# Mutating a nanobody against a STAS domain-containing protein

The target is a STAS domain-containing protein from Nitrosomonadales: MTQIISEGQRWQVQGDMTMPQVNKLLAQSQALPMADRLEVDLSAVSDVDTATISVLFEWLRRAQDQKCELKFIHFPKNLTSLTTLYGVLDLIPHVAA

The starting nanobody, numbered sequentially along its chain: QVQLVESGGGPVEAGGSLRLSCAASGRISSANAMAWFRQAPGKEREFLSVLIRNIIIDSIADSVKGRFTMSRDPAKITVYLQMNGLKPEDTAVYYCAAGRVTSLSALINASSYDDWGQGTQVTVSS

In silico complex, binder last:
Amino acid sequence: MTQIISEGQRWQVQGDMTMPQVNKLLAQSQALPMADRLEVDLSAVSDVDTATISVLFEWLRRAQDQKCELKFIHFPKNLTSLTTLYGVLDLIPHVAA
Amino acid sequence: QVQLVESGGGPVEAGGSLRLSCAASGRISSANAMAWFRQAPGKEREFLSVLIRNIIIDSIADSVKGRFTMSRDPAKITVYLQMNGLKPEDTAVYYCAAGRVTSLSALINASSYDDWGQGTQVTVSS
């Protein structure tokens, strides 16, 4: 049940953010505007893999292009562990869960 | 200084594939990122992919639509760019770059990279 719920300047991502879900997540996010600020809430994310990092990066790239201040909030522990393993956690603008 | 040499470019027919190589030498430990960019005539350099620390991030922008995949040789300081489904719009000079980058948003900026190869020309005929 992977989906994005958009509420004003906040997206809530629900479900898995793994490789099988990447195209769905990107397609859903393309339909959603980025204003001058956006909080991406990851509290309802269940499973992650390295494809998750690619999705976060694409959203950051789009935010930079559109002059949107994007921050990931409620960064879940499994994603913190994954990004720590690859040595890139400190490169991601986030607030821990 | 990191020395970078790209190879593998050349002419190719639309729909074809190419694999670019970038061999790195010199003070490679001074960089934490190696990236591929391209520059078409009259355009700014476009980010394609990066090896940052222990992970590869490929661009998933519409212009490349998952057609370009970066890889590395774990035994060498060499990175590759596999390009499939090539289109005339992919005609550009392809560059390898190296730098020390401290944020994900900085990875896409050419100004973040200190050392550049001379580039390799890719020309896609229709």
């Amino acid at each position: 049940m992977t989906q994005i719920i958009s509420e004003g300047q906040r997206w809530q991502v629900q479900g898995d953010m793994t490789m099988p879900q990447v195209n769905k997540l990107l397609a859903q996010s393309q339909a959603l505007p980025m204003a001058d600020r956006l909080e991406v809430d990851l509290s309802a994310v269940s499973d992650v893999d390295t494809a998750t990092i690619s999705v976060l990066f694409e959203w950051l790239r789009r935010a930079q292009d559109q002059k949107c201040e994007l921050k990931f909030i409620h960064f879940p522990k499994n994603l913190t562990s994954l990004t720590t393993l690859y040595g890139v956690l400190d490169l991601i603008p986030h607030v821990a869960a | 200084q990191v020395q970078l040499v790209e190879s593998g470019g050349g002419p190719v027919e639309a729909g074809g594939s190419l694999r670019l190589s970038c061999a790195a030498s010199g003070r490679i430990s001074s960089a934490n990122a190696m990236a591929w960019f391209r520059q078409a005539p009259g355009k700014e350099r476009e980010f394609l992919s990066v090896l940052i620390r222990n992970i590869i991030i490929d661009s998933i922008a519409d212009s490349v639509k998952g057609r370009f995949t970066m890889s590395r040789d774990p035994a060498k300081i060499t990175v590759y760019l596999q390009m499939n489904g090539l289109k005339p719009e992919d005609t550009a000079v392809y560059y390898c770059a190296a730098g020390r980058v401290t944020s994900l948003s900085a990875l896409i900026n050419a100004s973040s990279y200190d050392d550049w190869g001379q580039g390799t020309q890719v020309t896609v005929s229709s």

All structures and outcomes here are computed predictions, not measurements.

## A33G/I52T

Is the A33G/I52T variant worse at binding than the starting design?

Prediction: Yes, worse.

The mutations remove a methyl group in CDR1 and add polarity in CDR2. Neither design can be placed reliably on the target, so contacts offer no explanation.

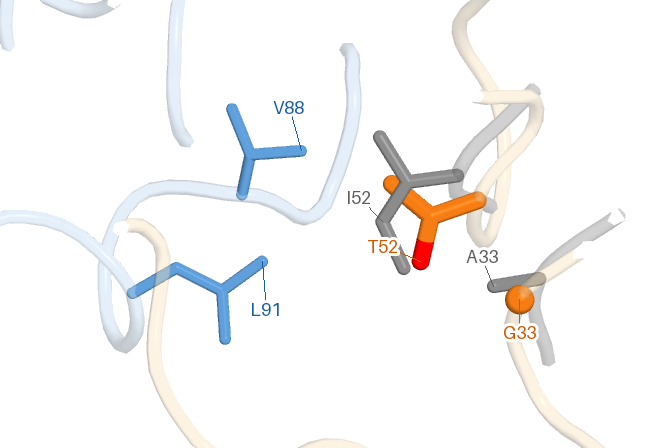
I52T and A33G with target Val88 and Leu91, showing old side chains in gray, new ones in orange and target residues in blue. Dashes in these pictures mark polar contacts in a single prediction; some don't hold up in repeat predictions, and the text doesn't count them.

## I55V/V101L

In what direction, if any, would I55V/V101L move binding?

Prediction: Downward.

One hydrophobic side chain shrinks in CDR2 while another grows in CDR3. The binding orientation remains uncertain, leaving the cause unknown, and we keep the starting design.

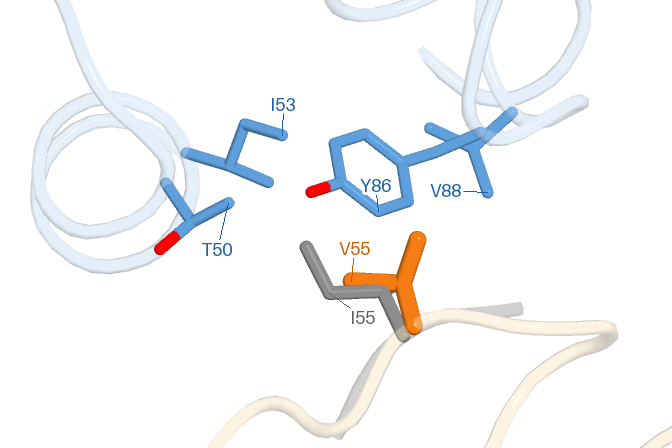
I55V with target Thr50, Ile53, Tyr86 and Val88.

## N54R

Would the N54R variant bind less well than the starting design?

Prediction: No, it would bind better.

A credible complex now emerges. In CDR2, Arg54 rests against target Tyr86, shares a backbone-to-backbone hydrogen bond with it, and hydrogen-bonds to the backbone of target Leu85. Arginine's greater reach may help seat the loop. We carry N54R forward.

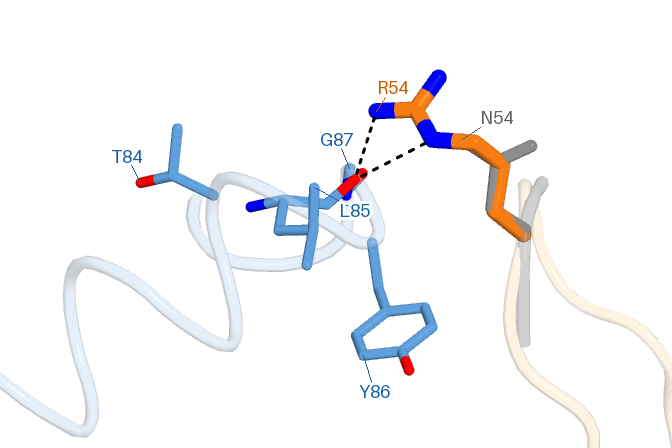
N54R with target Leu85, Tyr86 and Gly87.

## I52S/R53D

Does I52S/R53D make this nanobody a weaker binder?

Prediction: Yes, far weaker.

In CDR2, Ile52 packs against target Val88 and Leu91, while Arg53 forms a salt bridge with target Asp90 and hydrogen-bonds to the target's Gly87 backbone. The variant has no dependable placement. Serine offers less hydrophobic surface and aspartate could repel Asp90, so either may be responsible.

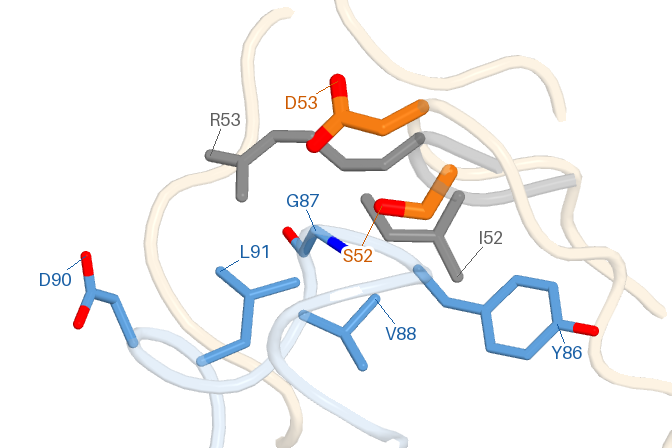
R53D and I52S with target Gly87, Val88, Asp90 and Leu91.

## I55S/S103G

Is the I55S/S103G variant worse at binding than the best design so far?

Prediction: Yes, much worse.

Ile55 in CDR2 lies against target Thr50, Ile53 and Tyr86, whereas Ser103 in CDR3 only grazes target Leu91. With both replaced, the complex becomes uncertain. Lost hydrophobic packing is plausible, though glycine could also loosen CDR3.

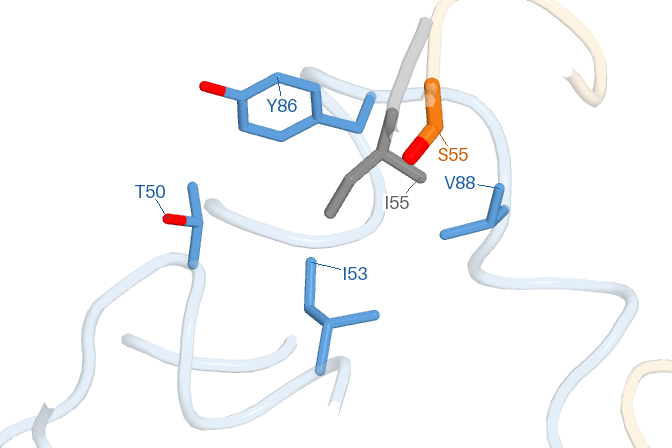
I55S with target Thr50, Ile53 and Tyr86.

## I55L/L104A

Which way, if any, would I55L/L104A move binding?

Prediction: Neither way; it stays about level.

Binder Leu55 trades target Thr50 for Val88. In CDR3, Ala104 keeps target Phe57 and Leu91 but loses Leu60 and Ile92. Binder Ser105 takes over from Asn109 in hydrogen-bonding to target Gln64. Gains may offset losses, and neither mutation is kept.

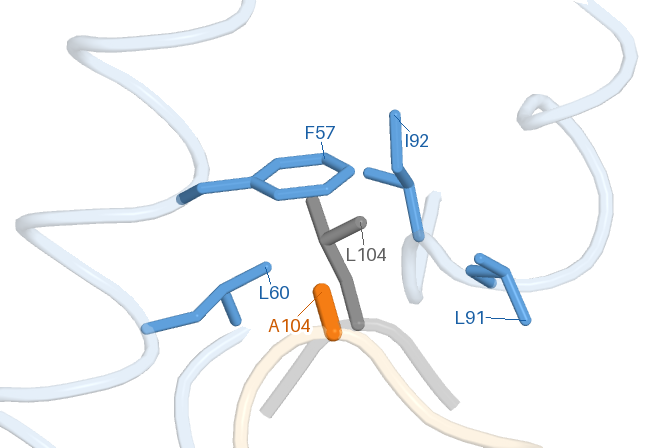
L104A with target Phe57, Leu60, Leu91 and Ile92.

## I55F/I108F

Would the I55F/I108F variant bind less well than the best design so far?

Prediction: No, it would bind far better.

Binder Phe55 retains target Ile53 and Tyr86, leaves Thr50, and gains Ser54 and Phe57. In CDR3, Phe108 meets target Phe57 and Arg61, as isoleucine did, and Ser105 gains a backbone hydrogen bond to target Gln64. Broad rings may cover this aromatic helical surface better, though we cannot separate their contributions. Both go forward.

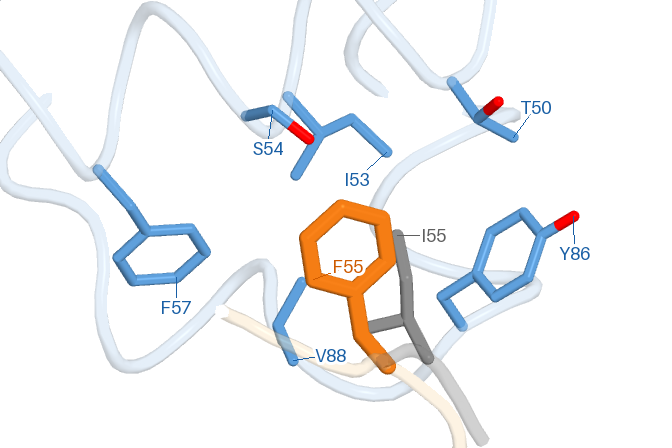
I55F with target Ile53, Ser54, Phe57 and Tyr86.

## R54K

Does R54K make this nanobody a weaker binder?

Prediction: No, binding is essentially unchanged.

Binder Lys54 still leans on target Tyr86 but loses the hydrogen bonds to target Leu85 and Tyr86. A long, positively charged side chain may matter more here than those bonds. We retain arginine.

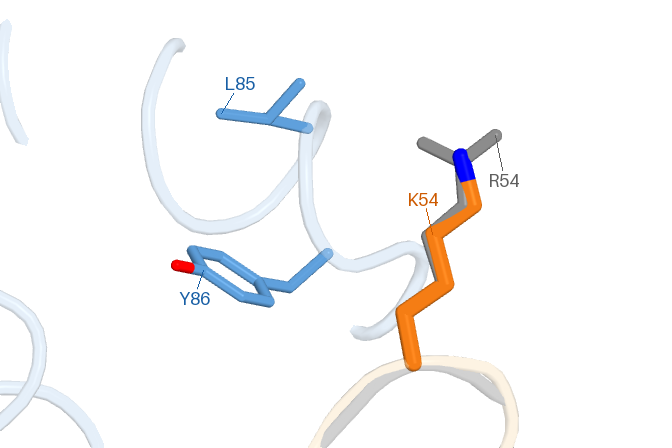
R54K with target Leu85 and Tyr86.

## R53T/F55R

Is the R53T/F55R variant a poorer binder than the best design so far?

Prediction: Yes, far poorer.

No convincing complex remains. Threonine cannot replace binder Arg53's salt bridge to target Asp90, and Arg55 brings a charge where the binder's ring covered target Ile53, Phe57 and Tyr86. Either could be costly.

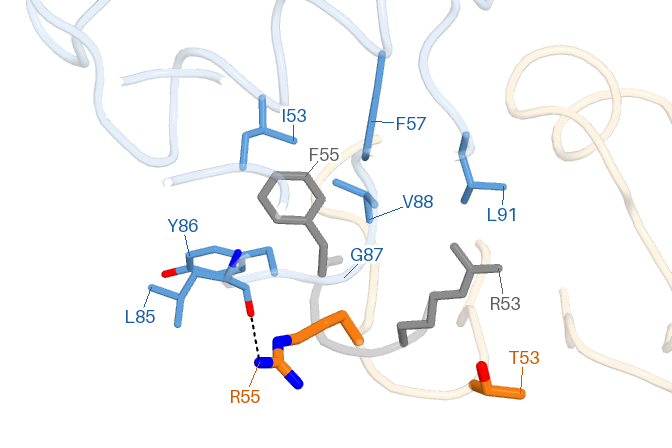
F55R and R53T with target Ile53, Phe57, Tyr86 and Gly87.

## R53F/L107G

In what direction, if any, would R53F/L107G move binding?

Prediction: Sharply downward.

Binder position 53 loses the charge that pairs with target Asp90, while CDR3 loses Leu107's side chain, which touched target Phe57. The nanobody's placement becomes unreliable, perhaps through both losses.

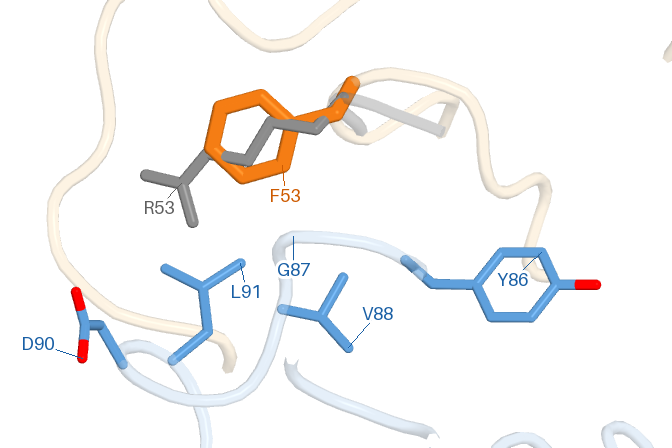
R53F with target Gly87, Asp90 and Leu91.

## L104Y/S111E

Would the L104Y/S111E variant bind less well than the best design so far?

Prediction: No, it would bind better.

Binder Tyr104 touches target Phe57, Leu60 and Pro93, just as leucine did. Position 111, also in CDR3, has no lasting contact before or after. The ring may fill its space better, but these unchanged partners do not reveal which mutation helps. We keep both.

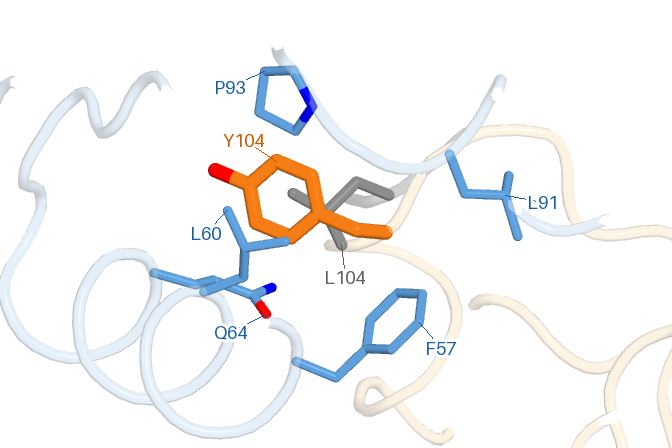
L104Y with target Phe57, Leu60 and Pro93.

## R54W/F55A

Does R54W/F55A weaken binding to the target?

Prediction: Yes, greatly.

Bulky tryptophan replaces binder Arg54 beside target Leu85 and Tyr86, and alanine removes the ring lying against target Ile53, Ser54 and Tyr86. The binding orientation is no longer clear. Crowding, lost charge or lost packing could each contribute.

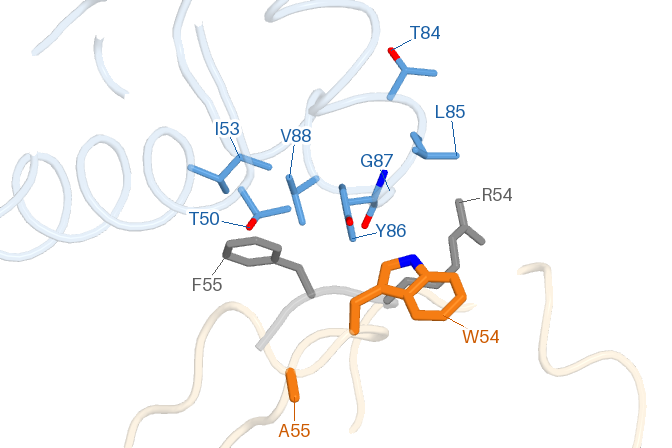
R54W and F55A with target Ile53, Leu85 and Tyr86.

## S103G/F108L

Is the S103G/F108L variant worse at binding than the best design so far?

Prediction: Yes, far worse.

Binder Phe108 sits against target Phe57 and Arg61, but Leu108 finds no consistent partner, and neighboring Leu107 also lets go of Phe57. Binder position 103 brushes target Leu91 either way. The contacts point toward the missing ring, without excluding an effect of glycine.

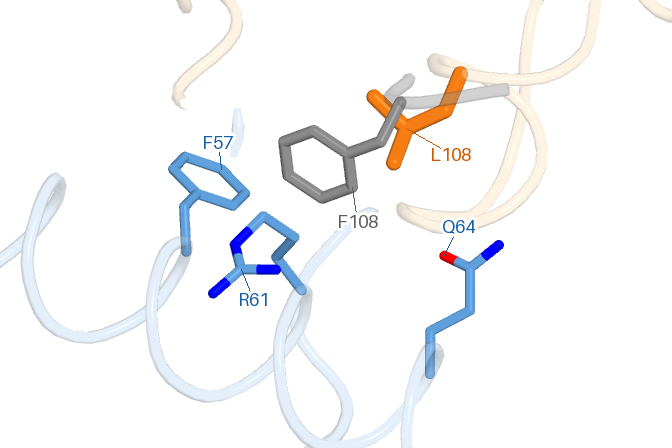
F108L with target Phe57, Arg61 and Gln64.

## Y104F

Which way, if any, would Y104F move binding?

Prediction: Downward.

Only a hydroxyl group is removed. The ring keeps target Phe57 and Leu60 but exchanges Pro93 for Arg61. Binder Ser105 loses its backbone hydrogen bond to target Gln64, and binder Leu107 loses target Phe57. The hydroxyl may therefore help position the ring and its loop.

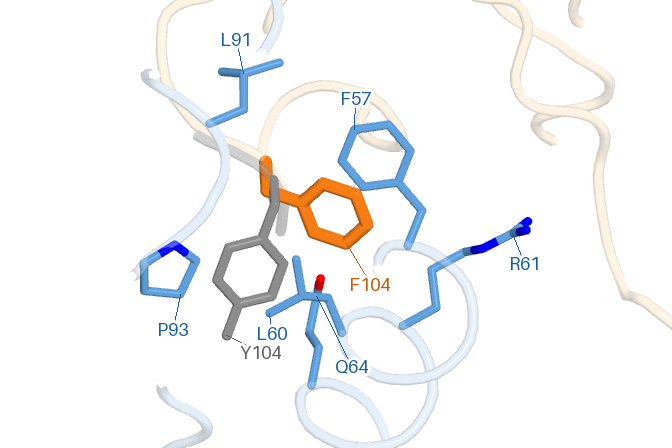
Y104F with target Phe57, Leu60, Arg61 and Pro93.

## R53L/V101G

Would the R53L/V101G variant bind less well than the best design so far?

Prediction: Yes, much less well.

Binder Leu53 loses arginine's links to target Gly87 and Asp90. The nanobody shifts, and its Arg54 no longer hydrogen-bonds to target Leu85 and Tyr86. Binder position 101 only skims the target before and after, making the lost arginine the likelier, though unproven, cause.

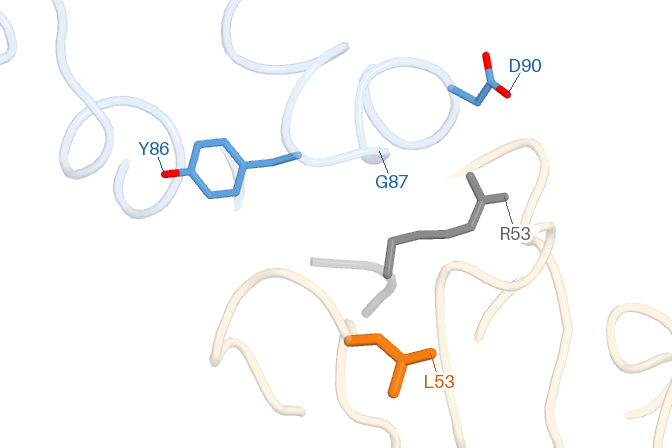
R53L with target Tyr86, Gly87 and Asp90.

## I52L

Does I52L make this nanobody a weaker binder?

Prediction: Yes, far weaker.

Binder Leu52 keeps target Val88 and Leu91 and even adds Phe57. However, binder Arg53 and Arg54 lose their hydrogen bonds to the target backbone from Leu85 to Gly87. Moving the side chain's branch point may nudge CDR2 out of alignment, a cost that extra packing does not repay.

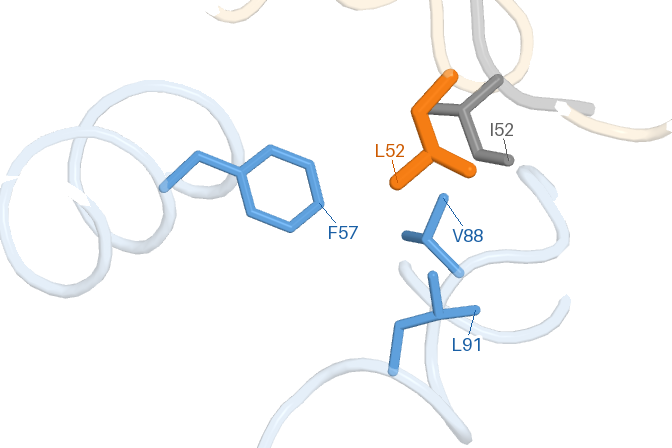
I52L with target Phe57, Val88 and Leu91.

## I52V/F108M

Is the I52V/F108M variant worse at binding than the best design so far?

Prediction: Yes, by a wide margin.

Binder Val52 keeps target Leu91 but loses Val88, while binder Met108 keeps target Arg61 but loses Phe57. The shorter valine and ringless methionine may each leave hydrophobic surface uncovered.

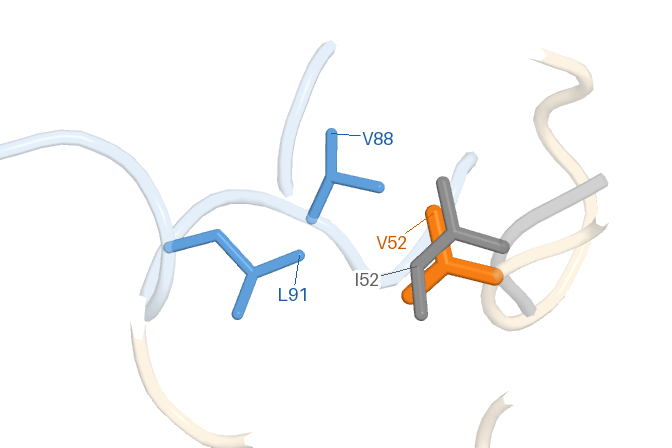
I52V with target Val88 and Leu91.

## R54Q/Y104S

In what direction, if any, would R54Q/Y104S move binding?

Prediction: Downward.

Binder Gln54 touches target Tyr86 without arginine's hydrogen bonds, and binder Ser104 keeps target Leu60 but loses Phe57 and Pro93. Since R54K tolerates losing those bonds, the missing ring or positive charge seems a likelier cause.

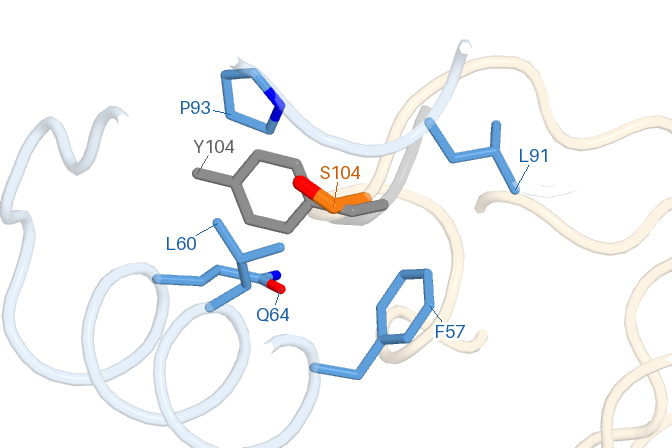
Y104S with target Phe57, Leu60 and Pro93.

## V101I/S112G

Would the V101I/S112G variant bind less well than the best design so far?

Prediction: No, it would bind better.

In CDR3, Ile101 only brushes target Leu91, as valine did, and position 112 makes no sustained contact either way. The contacts do not explain the gain, although the loop's shape could be involved. Both mutations stay.

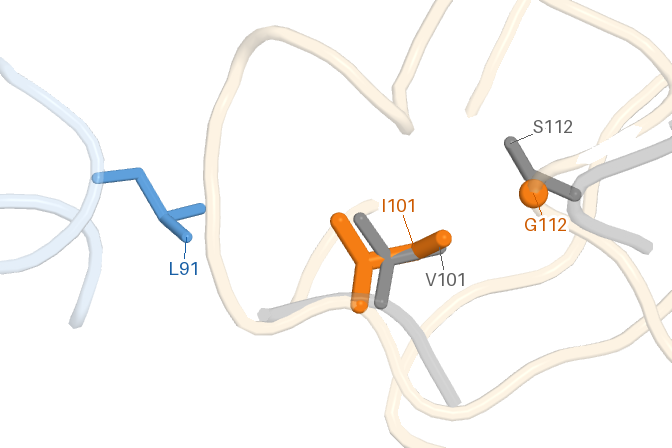
V101I and S112G with target Leu91.

## What this target wants from a binder

The best design overall carries N54R/I55F/V101I/L104Y/I108F/S111E/S112G and is predicted to bind far better than the start, through a confidently modelled interface.

Its sequence is: QVQLVESGGGPVEAGGSLRLSCAASGRISSANAMAWFRQAPGKEREFLSVLIRRFIIDSIADSVKGRFTMSRDPAKITVYLQMNGLKPEDTAVYYCAAGRITSYSALFNAEGYDDWGQGTQVTVSS

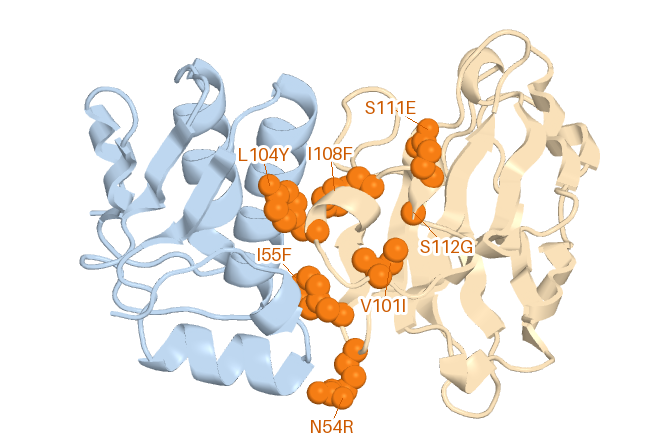
The final complex, with the target pale blue, the binder pale orange and side chains that differ from the start as orange spheres.

In CDR2, the predictions favor isoleucine at 52 against target Val88 and Leu91, and arginine at 53 to reach target Asp90 and the Gly87 backbone. Binder position 54 suits arginine or lysine beside target Tyr86. Position 55 suits a large hydrophobic side chain, with phenylalanine spanning target Ile53, Ser54, Phe57 and Tyr86.

In CDR3, they favor tyrosine at 104 against target Leu60 and Pro93, leucine at 107 against target Phe57, and phenylalanine at 108 against target Phe57 and Arg61. Binder Ser105 adds a backbone hydrogen bond to target Gln64. The binder's Ile101, Glu111 and Gly112 accompany predicted gains, but their individual roles are unresolved.

The predictions argue against removing the binder's charge at 53, placing small or charged residues at 55, or giving up the ring at 108, although this evidence comes from paired mutations. Conservative changes also deserve caution: Y104F alone weakens predicted binding, and I52L alone weakens it greatly.